Editing a minibinder against a phage-related protein

Target, a phage-related protein: MNIFVLDENPEIAAKMLCDKHIVKMLLETAQLLSNVFSIALKVPNPLVSITDQNIEVPYKLTHKNHPCSLWARQSKGNFFWLIKYGRELCKEYTWRYKRKHRSEEVIDWCDSNKNLLVFQSTDIKPFVQALPDQYKSSHSVKAYREYYLKEKMRFAKWEKGREVPDWLLSRIVRLKSRK

Starting binder, 94 residues: SEVNENDTSPQILANDALRFSVLARLAKHARTSPHAKFYRKQRNIFVQILLTKDKAEQDALFDEILDDLRRNQYEGDDGEIIRSLEEIRRILQQ

The site considered here lay near the target's C-terminus, from Met153 to Lys179, where loops and helical segments mix charged and nonpolar side chains. Nothing below was measured; every structure and every effect on binding was computed. Each variant was made from the best design so far and compared with it. Edits always refer to the binder, and residues numbered above 94 belong to the target.

S1R/L51G was predicted to be harmful. It put a positive charge at the binder's N-terminus and removed a nonpolar side chain from helix 2. Neither the start nor the variant could be placed reliably on the target, so contacts offered no explanation.

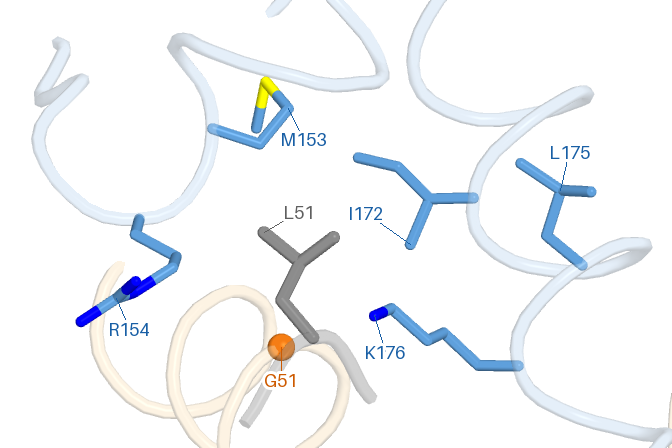
L51G, with the old side chain in gray, the new residue in orange, and target residues including Met153, Ile172 and Lys176 in blue. Each close-up shows one of several predicted models, with close polar atoms joined by dashes; the text goes by what most predictions agree on, which may be fewer bonds.

With E5R/D16P, the modelled interaction got weaker. The edits reversed a charge in the N-terminal loop and put proline in helix 1. Proline tends to disrupt helices, but with the binding mode unresolved, that cause remained a guess.

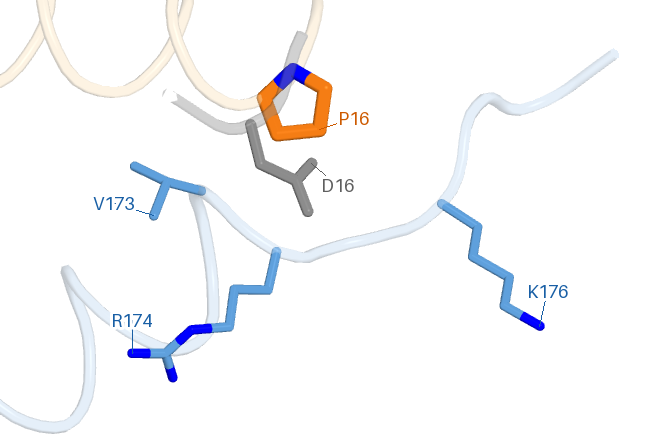
D16P near target Val173, Arg174 and Lys176.

E2I/D16N had a negative predicted effect. It removed acidic groups from the N-terminal loop and helix 1, and the binder's placement stayed too uncertain to interpret.

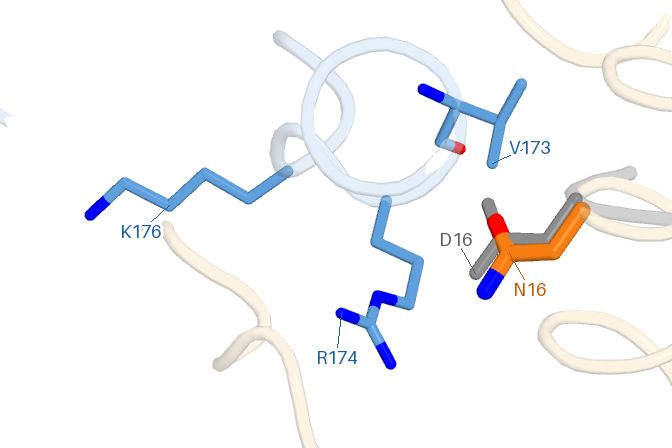
D16N with target Val173, Arg174 and Lys176.

R31G/R43Y/L50Q weakened the modelled interaction. Helices 1 and 2 each lost an arginine, and a leucine in helix 2 gave way to a polar residue. Again there were no dependable contacts to compare.

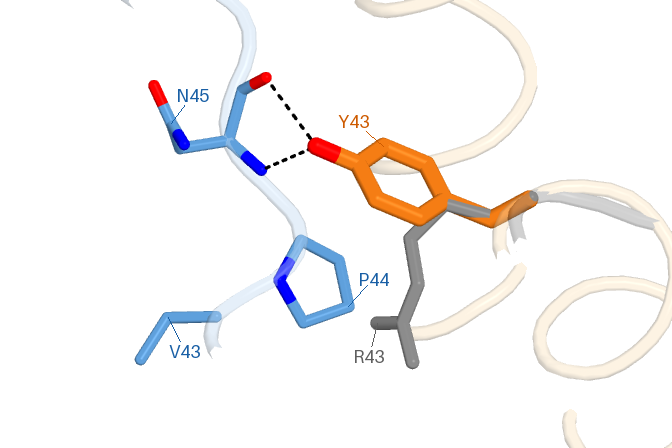
R43Y near target Val43, Pro44 and Asn45, with the old binder overlaid on the new pose.

E5A/R43G was predicted to be harmful. Trimming charged side chains from the N-terminal loop and helix 2 produced no convincing arrangement on the target, and the start remained the best design so far.

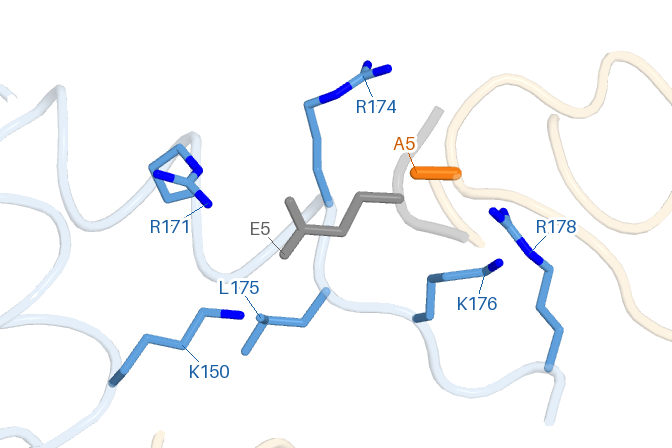
E5A with target residues including Arg171, Arg174, Leu175 and Arg178.

N4D/Q58E made the modelled interaction far stronger and was carried forward. The binder now had a well-defined position. Its Glu58, in helix 3, formed a salt bridge with target Lys176, which neutral glutamine could not have made, while loop residue Asp4 made a backbone hydrogen bond to target Arg178. Added negative charge plausibly suited this basic stretch, though neither edit was tested alone.

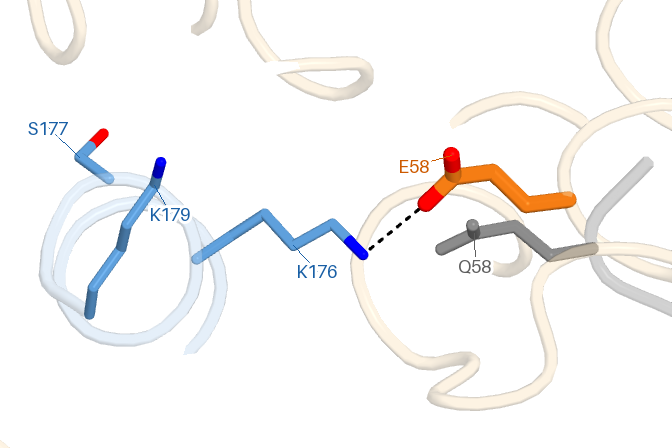
Q58E beside target Lys176, Ser177 and Lys179.

I12A/A27R/R43F was predicted to be helpful and was kept. In helix 1, Ala27 had made no lasting contact, whereas Arg27 formed salt bridges with target Glu163 and Asp166. In helix 2, Arg43 had paired with Glu163, hydrogen-bonded to the Trp158 backbone and rested against Val164; Phe43 lay against target Leu169 instead. Binder Arg31 also gained a salt bridge to Glu163, while Ala12 lost the isoleucine's contact with Arg178. Together, the new charge pairs and nonpolar contact apparently outweighed the losses.

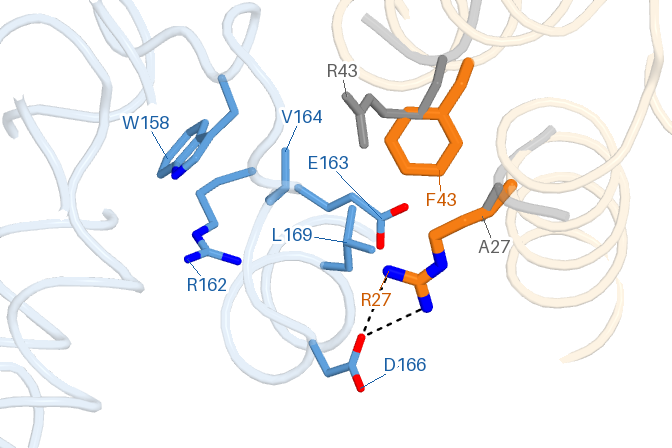
R43F and A27R among target residues including Glu163, Val164, Asp166 and Leu169.

For R27Y/L50F/L92Q, the predicted effect was strongly negative, and the binder no longer had a reliable placement. Arg27 had paired with target Glu163 and Asp166, Leu50 in helix 2 had fitted against Ile172 and Lys176, and Leu92 in helix 4 had also flanked Lys176. Lost charge, extra bulk and added polarity could each have contributed.

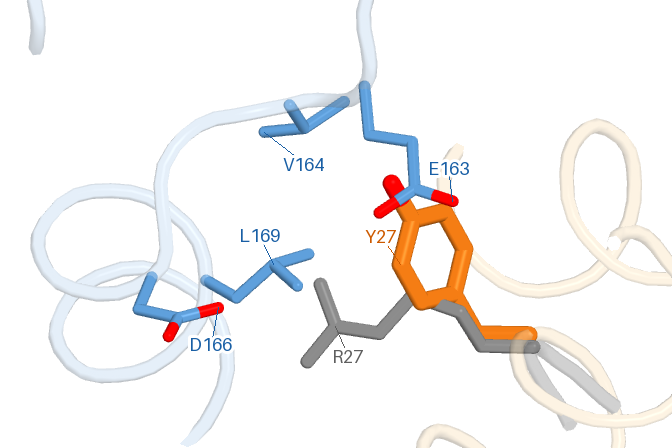
R27Y near target Glu163, Asp166 and Leu169, with the variant overlaid on the earlier design's pose.

R27L/Q94V was predicted to be harmful. Leu27 only grazed target Glu163 and Leu169, and the arginine's salt bridges were gone. Terminal Val94 made a backbone hydrogen bond to target Lys179, which glutamine had hardly reached, but this seemingly did not make up for the lost charge pairing.

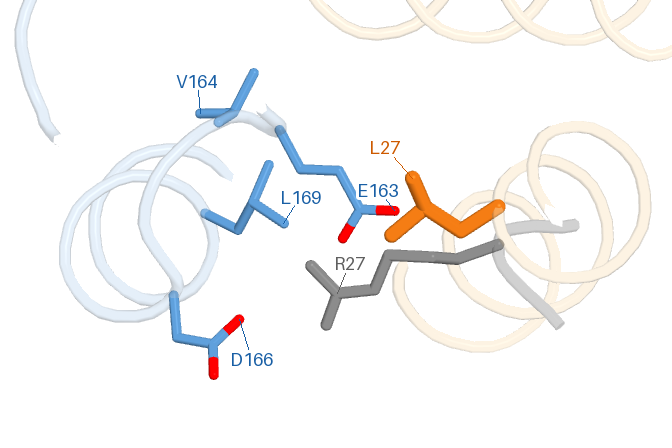
R27L facing target Glu163, Val164, Asp166 and Leu169.

R19M/A30S strengthened the modelled interaction and became the best design so far. In helix 1, Met19 gave up the arginine's hydrogen bond to the target Val173 backbone, kept its packing with Val173 and Lys176, and added Ser177. An uncharged chain may have sat more comfortably beside that lysine. Position 30 made no lasting contact either way. Elsewhere, binder Asn15 gained a hydrogen bond to the Ser177 backbone and Arg40 a salt bridge to Glu163, while Asp16, Arg27 and Phe43 lost some packing.

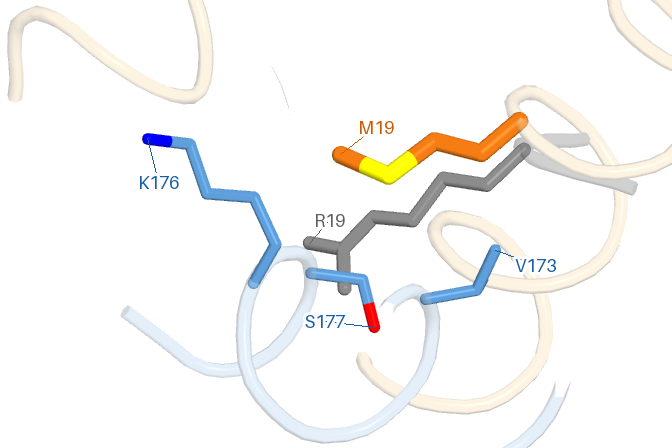
R19M against target Val173, Lys176 and Ser177.

F20V/L92D was predicted to be harmless but brought no gain and was dropped. Phe20 in helix 1 had covered target Ser170 and Val173; valine only brushed Val173. Asp92 replaced the leucine's packing against Lys176 with a salt bridge, while binder Ile49 and Thr52 lost their backbone hydrogen bonds to that lysine. Gains and losses may have cancelled.

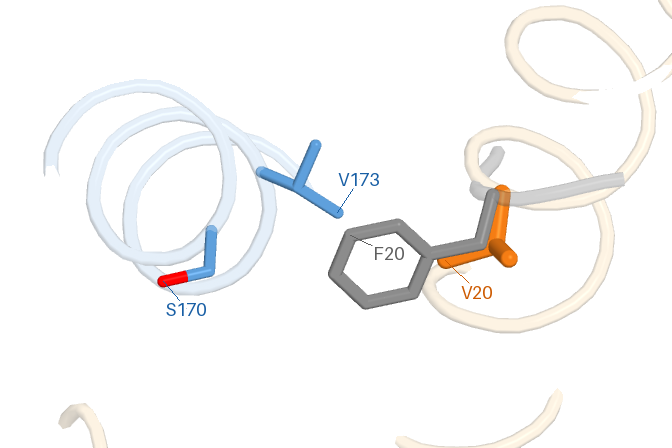
F20V beside target Ser170 and Val173.

With A12R/L92N, the modelled interaction got weaker. Binder Ala12 had by now settled against target Arg178, and Arg12 kept that contact while adding packing and a hydrogen bond at Ser177. Asn92, however, scarcely reached Lys176, and loop residues Val3, Glu5 and Asp7 lost contacts with Leu175 or Arg178. A new positive charge beside Arg178 may have unsettled the loop.

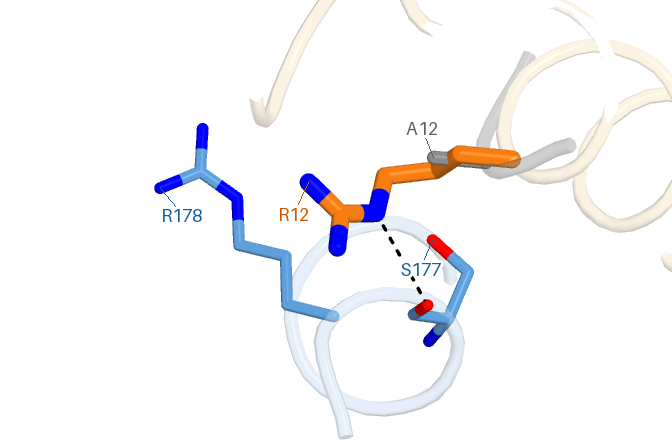
A12R next to target Ser177 and Arg178.

T8D/K28R left the modelled interaction about the same and was not kept. Unlike the threonine, loop residue Asp8 engaged the target, forming a salt bridge with Arg174, as did binder Asp16. Position 28 in helix 1 stayed out of steady contact. The contacts did not explain the lack of benefit.

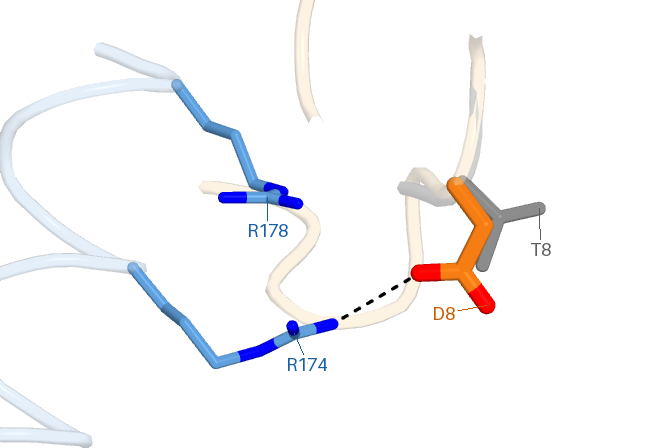
T8D with target Arg174 and Arg178.

V3D/M19I/L51A had a roughly neutral predicted effect and was set aside. Asp3 lost the valine's packing with target Leu175 and Arg178, and Ile19 held Val173 and Ser177 but not Lys176. Ala51 only skimmed Met153 and Ile172, where leucine had nestled. Why so much lost packing cost so little was unclear, although binder Asp7 and Arg27 gained some.

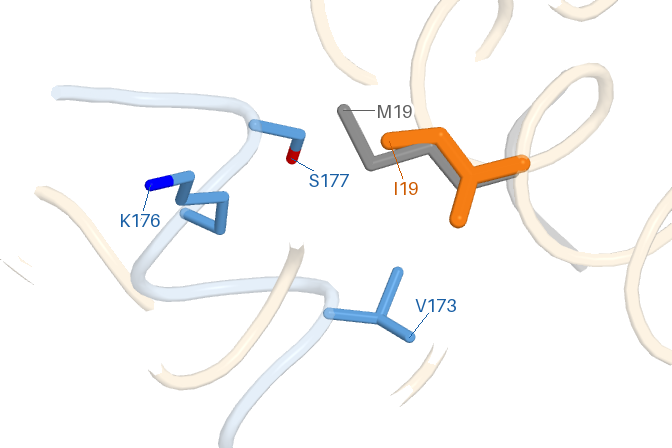
M19I near target Val173, Lys176 and Ser177.

E5D/L13K/L92F weakened the modelled interaction. Loop residue Glu5 had formed a salt bridge with target Arg171 and lain against Leu175; the shorter Asp5 held neither, suggesting that these contacts needed reach as well as charge. Lys13 in helix 1 lost the leucine's marginal contact with Arg178, while Phe92 stayed against Lys176. Binder Asp7, Ala12 and Asn15 also lost contacts with Ser177 or Arg178.

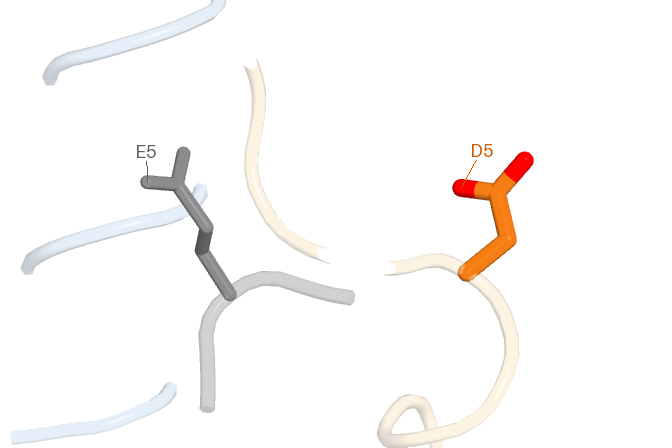
E5D, with the old binder overlaid on the new pose and no target residue near enough to draw.

Q48R/L51A was predicted to be helpful and was carried forward. In helix 2, Arg48 still lay along target Lys157, but it lost the glutamine's hydrogen bond to the Ala156 backbone and brought like charges together. Ala51 again gave up most of the contact with Met153 and Ile172. These contacts did not account for the improvement, and neither edit could be credited alone.

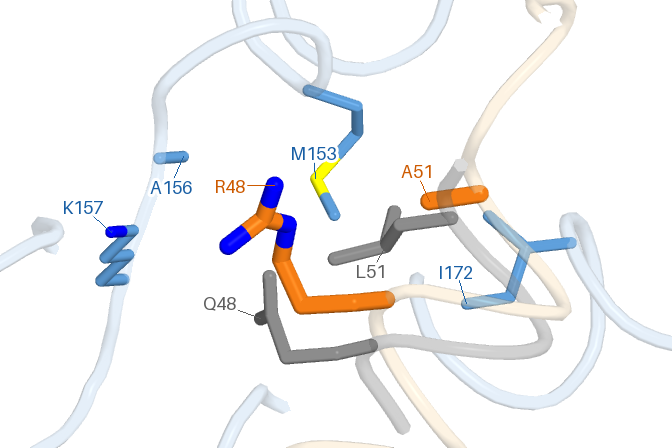
Q48R and L51A with target Met153, Ala156, Lys157 and Ile172.

E5D/F20Q was predicted to be harmless, without gain, and was not kept. Asp5 again lost the glutamate's contacts, here with target Arg171, Arg174 and Leu175, and Gln20 retained Val173 but not Ser170. Losing the Glu5 contacts was thus tolerable in this setting, so E5D could not simply be blamed for the earlier decline.

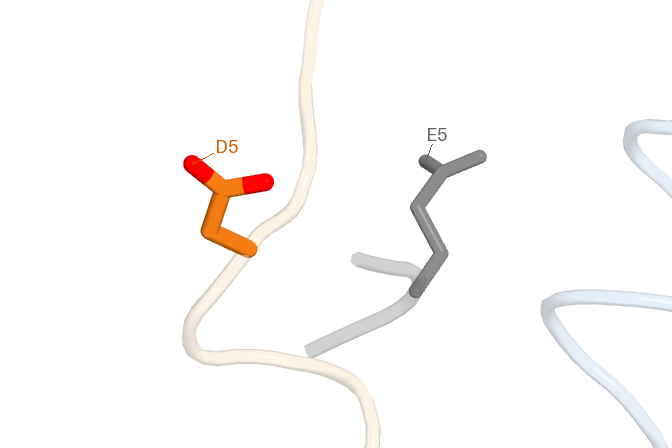
E5D, with the old binder superimposed on the new pose and no target residue within drawing range.

For V3S/F20M/R48Q, the predicted effect was negative. Ser3 lost contact with target Leu175 and Arg178, Met20 kept only Val173, and Gln48 hardly met Lys157. Since other edits at positions 3 and 20 had been tolerated, the loss of Arg48 was a plausible but unproven cause.

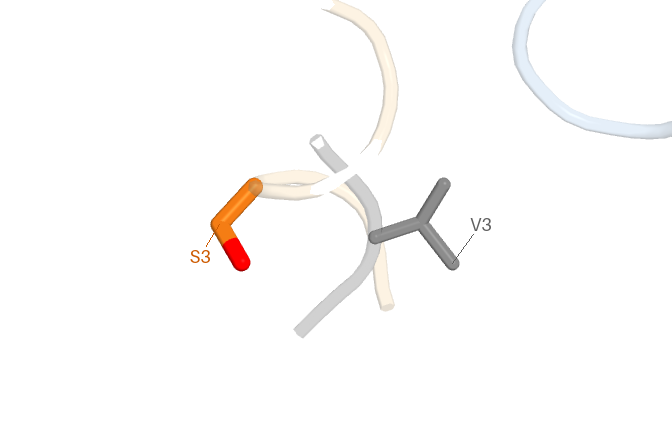
V3S, with the old binder overlaid on the new pose and no target residue close enough to show.

The best design overall carried N4D/I12A/R19M/A27R/A30S/R43F/Q48R/L51A/Q58E, with a confidently modelled interface and a predicted interaction far stronger than the start's.

Final binder: SEVDENDTSPQALANDALMFSVLARLRKHSRTSPHAKFYRKQFNIFVRILATKDKAEEDALFDEILDDLRRNQYEGDDGEIIRSLEEIRRILQQ

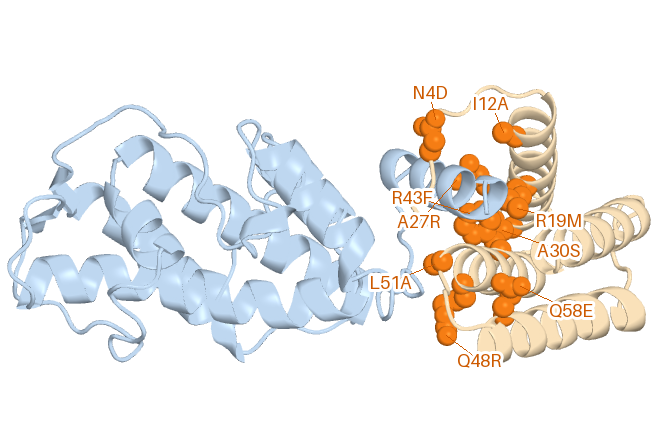
The whole final complex, with the target in pale blue, the binder in pale orange, and side chains that differ from the start as orange spheres.

The predictions favored matching charges around a nonpolar center. The target's acidic Glu163 and Asp166 suited arginine at binder position 27, with Arg31 and Arg40 also meeting Glu163. Its basic stretch suited acids: Glu58 for Lys176, Asp16 for Arg178 and, less critically, Glu5 for Arg171. Lys176 was further held by binder Leu50, Leu92 and the backbones of Ile49 and Thr52. In between, nonpolar Met19, Phe20, Leu23, Phe43 and Val47 covered target Val173, Leu169 and Val164, with some latitude at position 20. Arg48 with Ala51 was favored for unexplained reasons. The predictions argued against variants that removed the charge at 27 or added positive charge at 12 or 13 near Arg178, although those edits always came with others, and extra salt bridges did not by themselves ensure a gain.